Mutating a helical minibinder against a MarR family regulator

The starting design is a 68-residue minibinder with four helices, modelled against a MarR family DNA-binding transcriptional regulator from Alphaproteobacteria, or possibly one domain of it.

Target: MVPEERLIQWMEALEAYARDWDKVFEGHPHYFTQEYWYLFVGVVTSAWEGRSLTINAACQMMKTGSARTREDRLKKAVQDGYLLKVRSESDRRTTYVMPSEMLESKIRGHLERTYLRTAEAFLPHQKNGQA

Starting design: QEYEEAREDFIWKFLLLRLAPFFKGDEPGYSPDAFYAEVERLSAPEAKRMFLDLLEEQGLSALAERFR

This is the structural model for those sequences.
Amino acid sequence: MVPEERLIQWMEALEAYARDWDKVFEGHPHYFTQEYWYLFVGVVTSAWEGRSLTINAACQMMKTGSARTREDRLKKAVQDGYLLKVRSESDRRTTYVMPSEMLESKIRGHLERTYLRTAEAFLPHQKNGQA
Amino acid sequence: QEYEEAREDFIWKFLLLRLAPFFKGDEPGYSPDAFYAEVERLSAPEAKRMFLDLLEEQGLSALAERFR
């Protein structure tokens, strides 16, 4: 059974995670949604894994909304400079979705800050165990 | 006010959606997609209330007080 003190630390880490997202997109409340969290994190991590996402695959990262609604969310993110549509030369008519450098930097910072905060909270005596 | 509600909407729904599977995941008929859709329809105050109620149901009253 997990000790209650650990559960408190976990919930504080999750709260800090969520507050960090809102801080990253401060001033832009359009992006304070679970749908954009799924979209942006999904697109950035897919790019890190070397996976090319079609427009349809990127839209499938989102959990709710009609096809039109999901495409409109994607379009807004492209208009705001977070995502890029990139035409494949080898696949002719295929368009891929990539993160802009600005979005990649924001999501990397977000994930690194929250990862380090969480790791420090849960492994205070095991740091450098492998390093 | 609408800006502050948008901030709280993300925070409370994020917490709720990450916690609920740990407590509800063993229930027969639990559907993550259906639960997500239910939560997304909530207002921010409703999401906060559901989050706090979930903690109380699990006997985590001290944790619920921390987030009140």
């Amino acid at each position: 059974m997990v000790p209650e003190e650990r559960l408190i630390q976990w919930m504080e880490a999750l709260e800090a995670y969520a507050r960090d997202w809102d801080k990253v997109f401060e001033g832009h409340p359009h992006y304070f949604t679970q749908e954009y969290w799924y979209l942006f994190v999904g697109v950035v991590t897919s790019a890190w894994e070397g996976r090319s996402l079609t427009i349809n695959a990127a839209c499938q990262m989102m959990k709710t909304g009609s096809a039109r609604t999901r495409e409109d969310r994607l379009k807004k993110a492209v208009q705001d400079g977070y995502l890029l549509k990139v035409r494949s030369e080898s696949d002719r008519r295929t368009t891929y979705v990539m993160p802009s450098e600005m979005l990649e930097s924001k999501i990397r910072g977000h994930l690194e800050r929250t990862y380090l905060r969480t790791a420090e909270a849960f492994l205070p005596h095991q740091k450098n165990g492998q390093a | 006010q609408e800006y502050e509600e948008a901030r709280e909407d993300f925070i409370w729904k994020f917490l709720l959606l990450r916690l609920a599977p740990f407590f509800k995941g063993d229930e027969p008929g639990y559907s993550p997609d259906a639960f997500y859709a239910e939560v997304e329809r909530l207002s921010a105050p409703e999401a906060k209330r559901m989050f706090l109620d979930l903690l109380e149901e699990q006997g985590l009253s001290a944790l619920a007080e921390r987030f009140r």

The binder's first helix lies along the target from Met11 to Trp37, presenting Tyr3, Phe10, Phe14 and Leu15, among others. From the second helix, Tyr36 reaches the target's Gln34, Glu35 and Tyr38. The fourth helix meets the target near its N-terminus, around Ile8, Met11, Glu12 and Glu15.

Nothing here has been tested at the bench: all structures and all effects on binding come from computation. Each variant carries one mutation and is compared with the current lead, initially the starting design.

1. A62R changes an alanine in the binder's fourth helix that has no steady contact with the target. Predicted affinity rises, and the variant becomes the current lead. Arg62 lies against the target's Glu4 and forms a salt bridge with Glu5, while the backbone at binder positions 62 and 63 hydrogen-bonds to Glu4. The gain probably comes from this new foothold on Glu4.

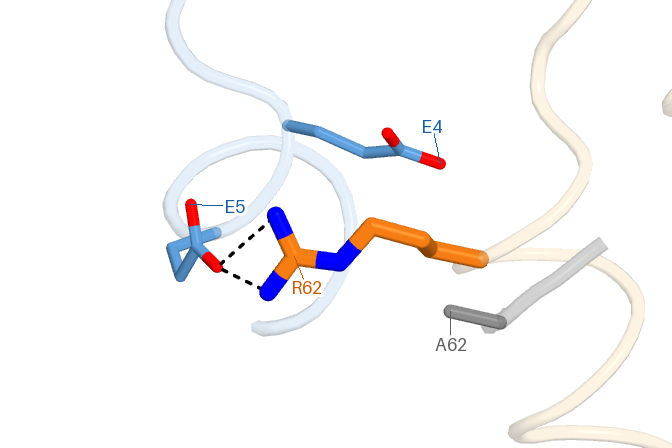
A62R beside the target's Glu4 and Glu5, with the old side chain gray, the new one orange and target residues blue. The close-ups each come from a single predicted structure, whose polar contacts are dashed; only those that persist from model to model count as bonds in the text.

2. R62K exchanges that arginine, the partner of the target's Glu4 and Glu5, for lysine. Predicted affinity holds steady, and the lead keeps Arg62. Lysine retains the packing and backbone hydrogen bond at Glu4 but loses the bridge to Glu5, suggesting that this ion pair contributes little.

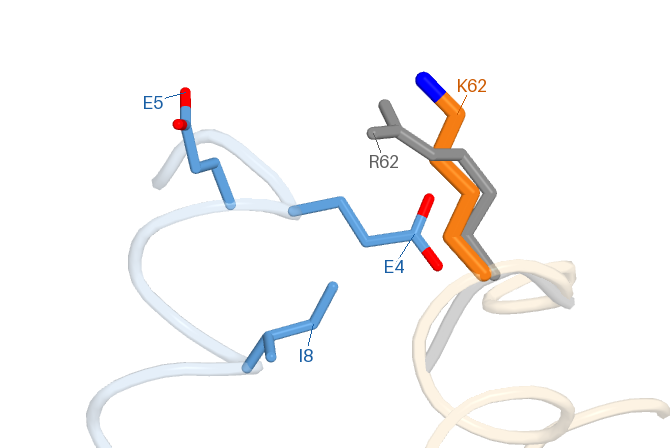
R62K with the target's Glu4, Glu5 and Ile8.

3. R66W replaces a fourth-helix arginine that forms salt bridges with the target's Glu12 and Glu15. The modelled interaction gets much weaker. Tryptophan touches the target's Ile8 and Glu12 and hydrogen-bonds to the latter, but both bridges disappear, as do the nearby backbone bonds to Glu4. A neutral ring appears to be a poor substitute for a cation facing paired carboxylates.

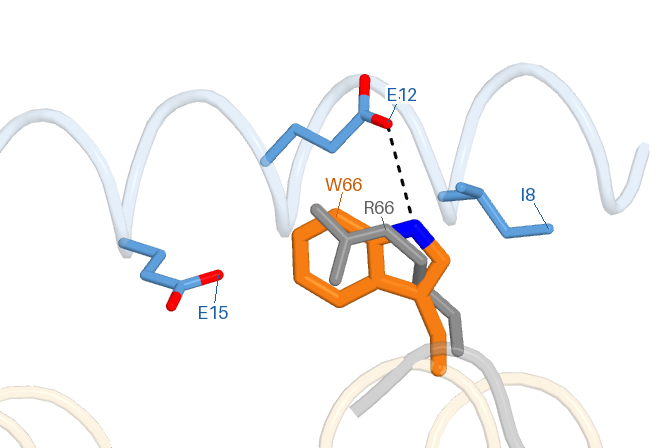
R66W with the target's Ile8, Glu12 and Glu15.

4. F10Y adds a hydroxyl to a first-helix phenylalanine surrounded by the target's Ala18, Trp21, Asp22, Phe32, Thr33, Gln34 and Trp37. The mutation is expected to hurt. Tyrosine keeps most of these neighbors but loses Asp22, and the binder's Tyr3 trades its hydrogen bond with the target's Gly27 backbone for one with Asp22. The pocket may be unable to admit the hydroxyl without shifting the helix.

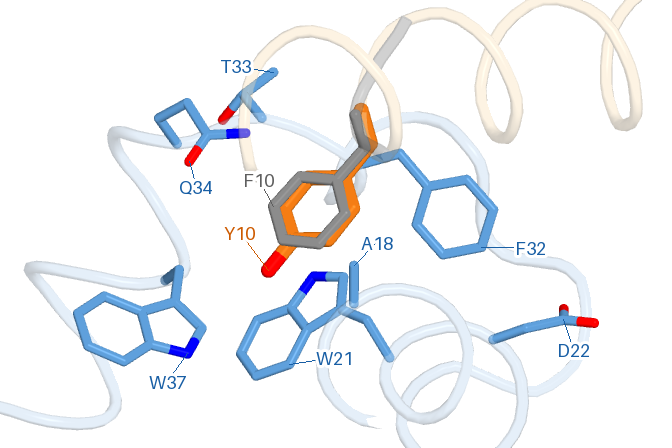
F10Y among target residues including Trp21, Asp22, Phe32 and Trp37.

5. R7W puts tryptophan in place of a first-helix arginine that rests against the target's Asp22 and Phe32. Predicted affinity falls sharply. The ring keeps both contacts and also reaches the target's Lys23 and Glu26, while the distant backbone bonds to Glu4 are lost. Removing a positive charge from beside Asp22 may cost more than the wider contact returns.

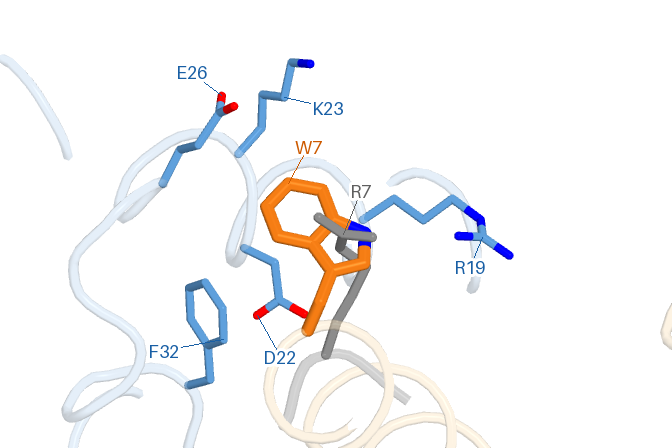
R7W with the target's Arg19, Asp22, Lys23, Glu26 and Phe32.

6. F14M alters the first-helix phenylalanine that meets the target's Tyr17, Ala18, Gln34 and Trp37. A much weaker modelled interaction results. Methionine touches the same residues, but the binder's Phe10 loses its contact with Trp37 and its backbone bond to Gln34. A flexible chain probably cannot supply the flat face that fits among these aromatics and steadies the neighboring ring.

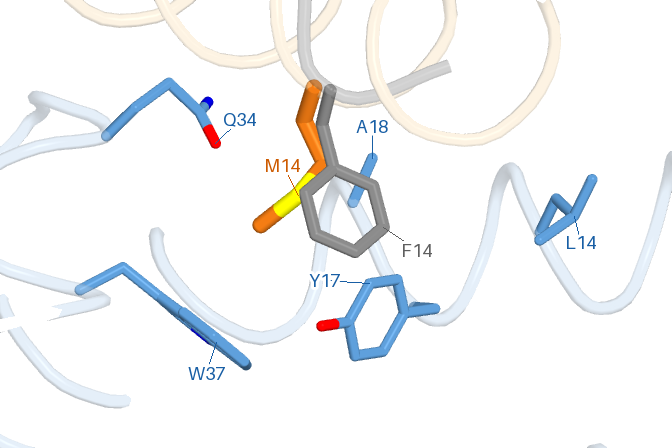
F14M with the target's Leu14, Tyr17, Ala18, Gln34 and Trp37.

7. F14T places threonine at the same site, again removing the ring next to the target's Tyr17 and Trp37. This is expected to hurt severely, so Phe14 stays. Threonine hydrogen-bonds to the target's Gln34 and still touches Tyr17 and Ala18, but does not reach Trp37. Together with methionine, it suggests that neither a polar bond nor nonpolar character alone makes up for the aromatic shape.

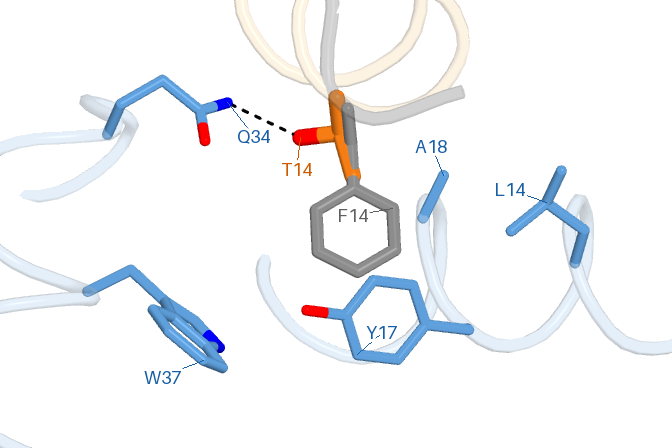
F14T with the target's Leu14, Tyr17, Ala18, Gln34 and Trp37.

8. R7D reverses the charge of the binder residue lying against the target's Asp22 and Phe32. Predicted affinity falls steeply, and Arg7 is retained. Aspartate keeps both contacts but sets one carboxylate beside another at Asp22. Since neutral tryptophan also fares badly, the loss of arginine is probably part of the cost, with repulsion an added burden here.

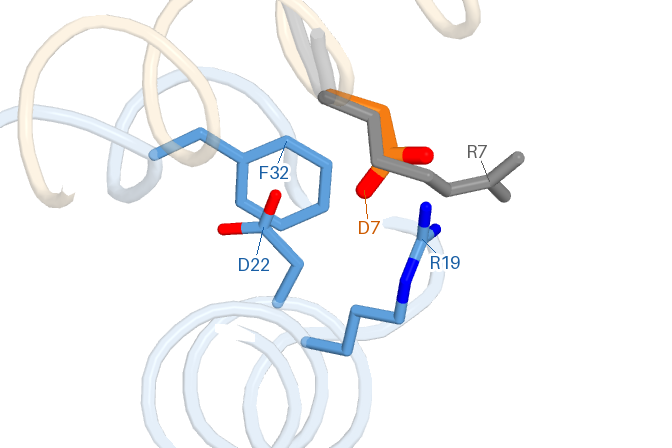
R7D with the target's Arg19, Asp22 and Phe32.

9. L19Y enlarges a first-helix leucine that touches the target's Met11. The modelled interaction gets weaker. Tyrosine still meets Met11 and finds no new partner, while the binder's Arg62 and Leu63 lose their hold on the target's Glu4. The extra bulk may push this end of the interface out of position.

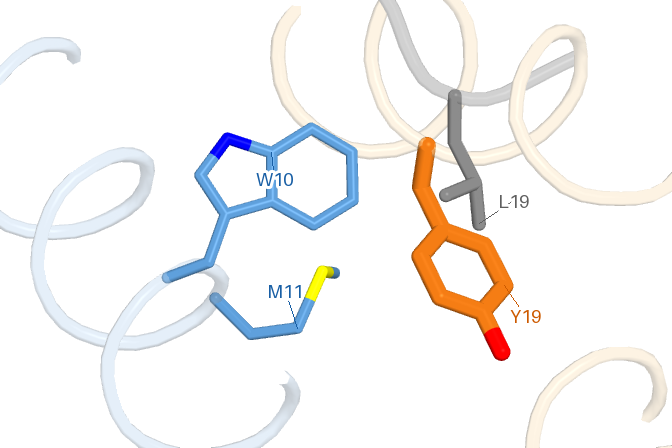
L19Y with the target's Trp10 and Met11.

10. L63A shortens a fourth-helix leucine that contacts the target's Leu7, Ile8 and Met11 and bonds to Glu4 through its backbone. The change is expected to help, and it joins A62R in the current lead. Alanine gives up only Leu7. Elsewhere, the binder's Leu55 replaces Phe51 against Met11, its Leu19 reaches the target's Leu14, and its Arg18 hydrogen-bonds to Tyr38. A smaller side chain plausibly lets the two surfaces settle together more comfortably.

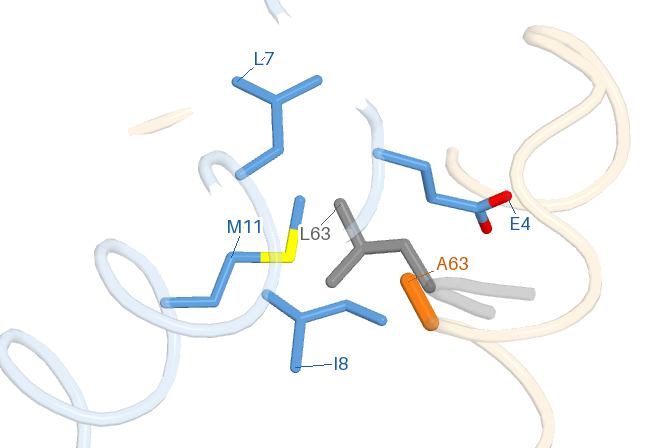
L63A with the target's Glu4, Leu7, Ile8 and Met11.

11. S43N changes a binder loop serine that makes no steady contact with the target. Predicted affinity falls a long way, and the serine stays. The computation cannot place this variant reliably, so there are no trustworthy contacts to explain the result. Serines just ahead of a helix often cap it, and a disturbance of the binder's own structure is one possibility.

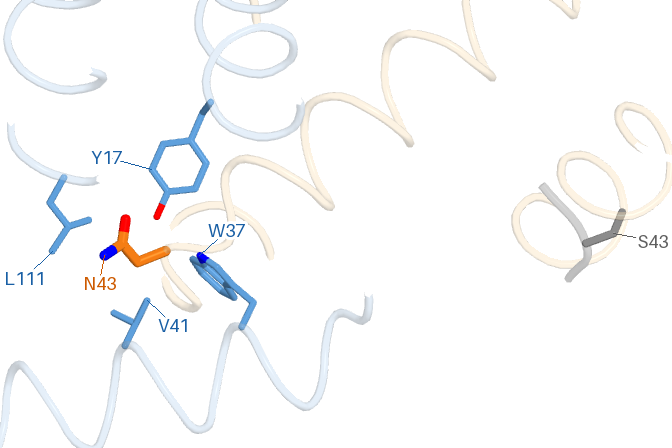
S43N laid onto the earlier design's pose, with the target's Tyr17, Trp37, Val41 and Leu111.

12. W12Y swaps aromatics at a first-helix position with no lasting target contact. The modelled interaction is essentially unchanged, and the lead keeps tryptophan. Tyrosine also stays clear of the target, which probably explains the tolerance, although neighboring contacts shift a little.

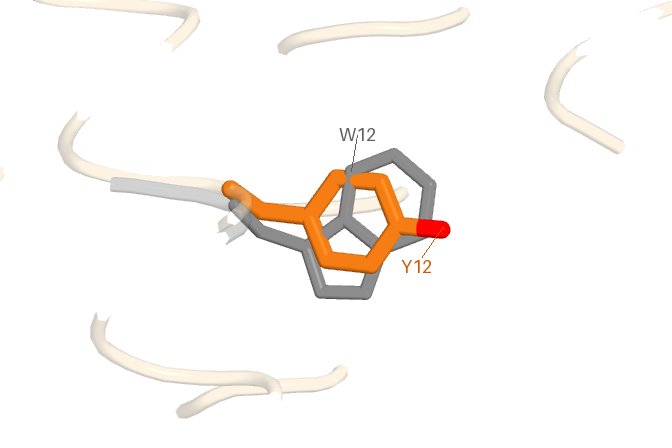
W12Y, with no target residue close enough to be drawn.

13. L19V trims the binder leucine that now touches the target's Trp10, Met11 and Leu14. Predicted affinity rises, making this variant the current lead. Valine keeps Trp10 and Met11, and the binder's Phe51 returns to Met11. The binder's Arg18 takes over the contact with Leu14, leaving the target's Trp37 and Tyr38. Taken with the tyrosine result, this suggests a tight space best filled by a compact nonpolar group.

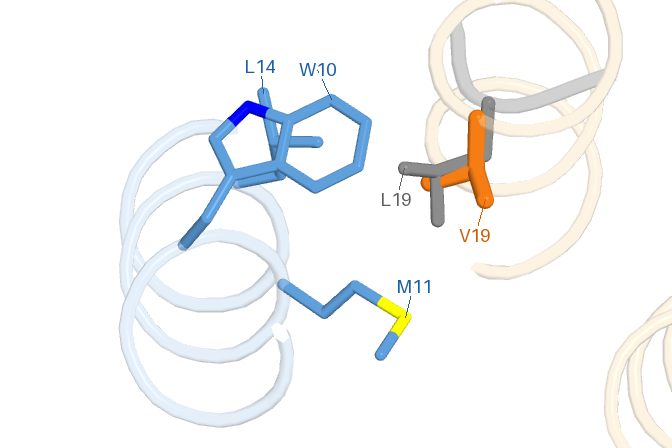
L19V with the target's Trp10, Met11 and Leu14.

14. F10N substitutes a small amide for the binder ring enclosed by the target's Trp21, Phe32, Trp37 and their neighbors. The modelled interaction gets weaker. Asparagine hydrogen-bonds to the target's Asp22 and Gln34 and still touches Phe32, but loses Ala18, Trp21, Thr33 and Trp37. The polar bonds apparently do not repay the lost packing, and phenylalanine remains preferable to both the larger and the smaller polar replacement.

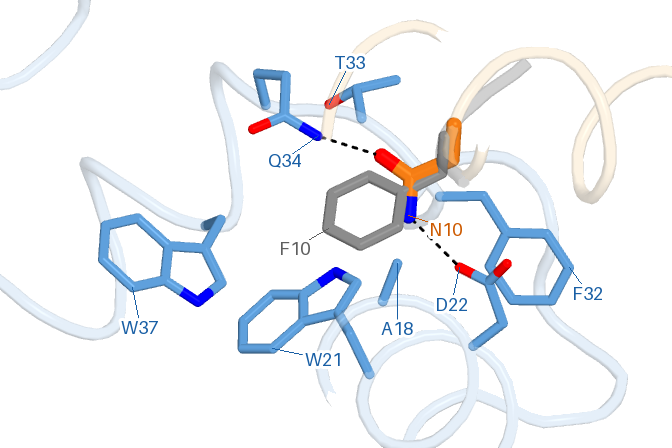
F10N among target residues including Trp21, Asp22, Phe32, Gln34 and Trp37.

15. L60V shortens a binder loop leucine that lies against the target's Glu4 and Leu7. It is expected neither to help nor to hurt, and is not carried forward. Valine keeps Glu4 but loses Leu7, while the binder's Phe23 replaces Phe51 against the target's Met11. This edge of the interface seems able to absorb modest repacking.

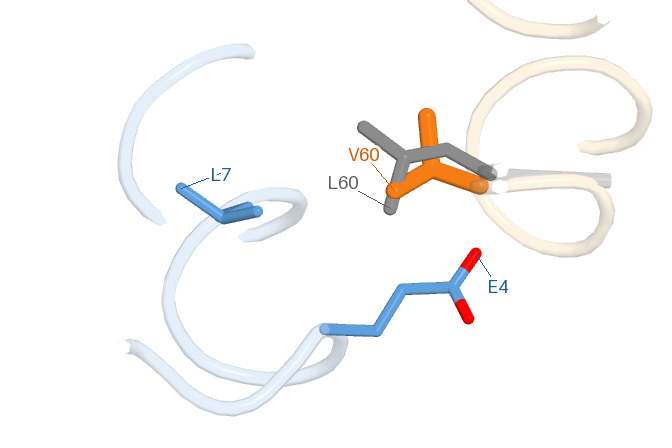
L60V with the target's Glu4 and Leu7.

16. A63R introduces arginine where the binder's alanine touches the target's Ile8 and makes a backbone bond to Glu4. Predicted affinity falls, so Ala63 stays. Arginine still meets Ile8 but forms no salt bridge despite the nearby glutamates, and the backbone bonds from binder positions 61 through 63 to Glu4 all vanish. The long chain probably crowds a site where alanine is already favored over leucine.

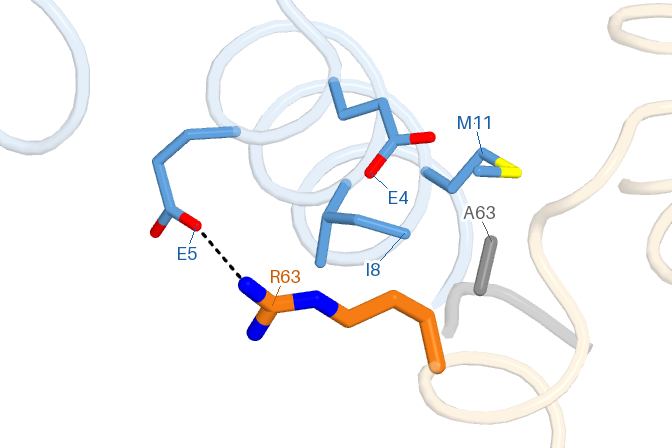
A63R with the target's Glu4, Glu5, Ile8 and Met11.

17. R62E reverses the charge of the binder arginine that touches the target's Glu4 and pairs with Glu5. Predicted affinity stays about level, and Arg62 remains. Glutamate loses the salt bridge and sits near the like charge of Glu4, yet preserves the packing and backbone bond there. Arginine, lysine and glutamate all share these contacts, so the earlier gain over alanine probably owes more to them than to charge.

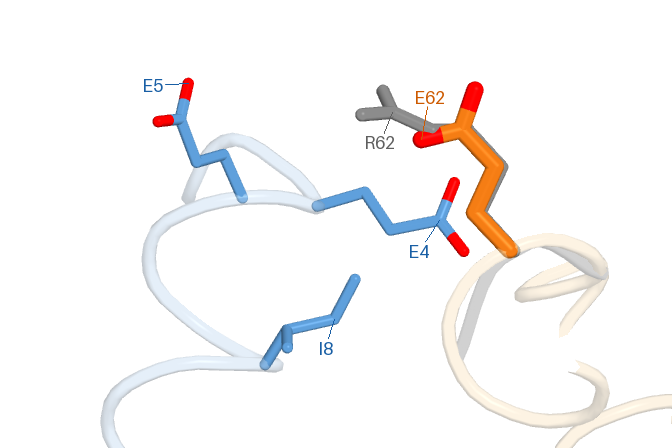
R62E with the target's Glu4, Glu5 and Ile8.

18. I11V removes a carbon from a first-helix isoleucine that contacts the target's Ala18 and Arg19. The modelled interaction is about as strong as before, and isoleucine is kept. Valine maintains both contacts, and the binder's Glu8 gains a salt bridge with Arg19 without evident net benefit. Either branched side chain seems adequate.

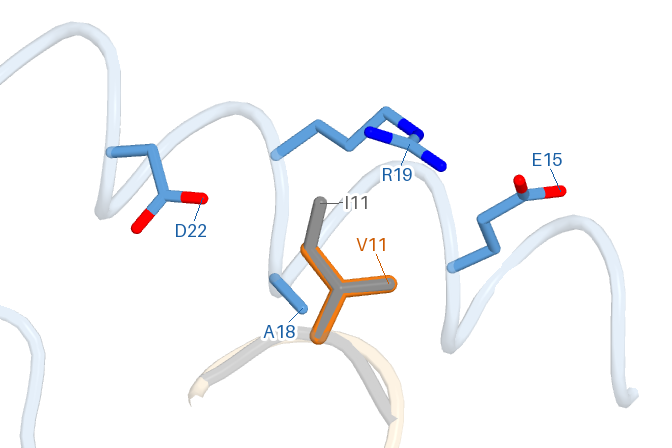
I11V with the target's Glu15, Ala18, Arg19 and Asp22.

19. F23M replaces a first-helix phenylalanine that only grazes the target's Leu7. No appreciable change in predicted affinity follows, and the lead is unaltered. Methionine makes no steady target contact, and so marginal a position probably has little to lose.

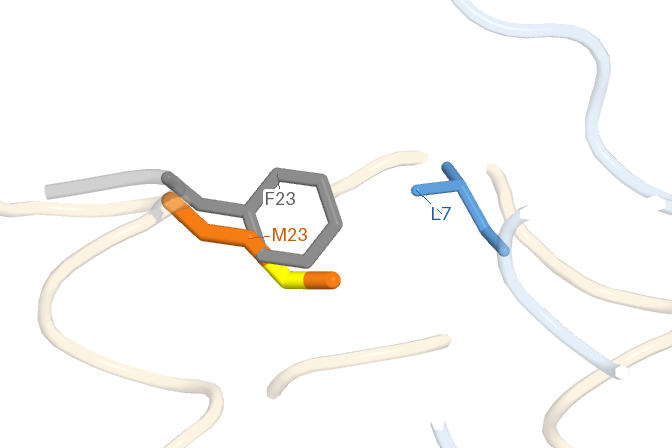
F23M with the target's Leu7.

The best design overall is the lead from variant 13, which combines A62R, L63A and L19V. Its predicted affinity is far higher than that of the starting design, and its interface is modelled with confidence.

Final design: QEYEEAREDFIWKFLLLRVAPFFKGDEPGYSPDAFYAEVERLSAPEAKRMFLDLLEEQGLSRAAERFR

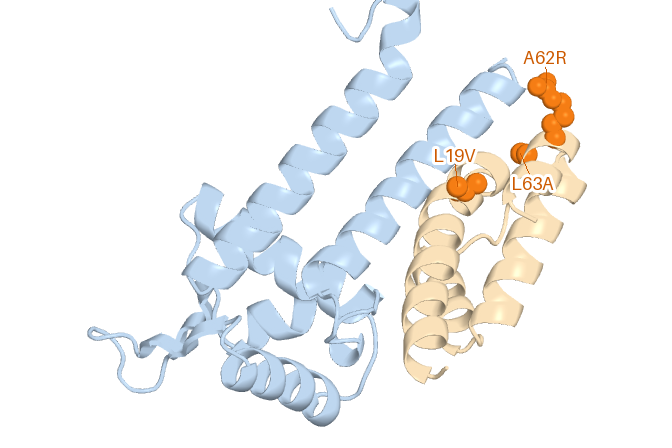
The whole final complex, with the target pale blue, the binder pale orange and the side chains that differ from the start as orange spheres.

The predictions favor a binder that offers this target two phenylalanines: one at position 10, among the target's Trp21, Phe32 and Trp37, and one at 14, against Tyr17, Ala18 and Trp37. They also favor arginine at binder position 7, beside Asp22, and at 66, facing Glu12 and Glu15. The binder's Tyr3 and Tyr36 make broad contacts too, but their contribution is untested.

Near the target's N-terminus, compact nonpolar side chains fare best in the models, with valine at binder position 19 against Trp10 and Met11, and alanine at 63 against Ile8. Position 62 appears to need a side chain long enough to lie against the target's Glu4, of either charge, with the adjoining backbone free to hydrogen-bond there. Binder positions 11, 12, 23 and 60 tolerate the conservative changes tried.

The predictions argue against bulk at 19 or 63, polar groups at 10, loss of the ring at 14, and giving up the arginines at 7 and 66. They also favor leaving the binder's Ser43 alone, although it makes no steady contact with the target.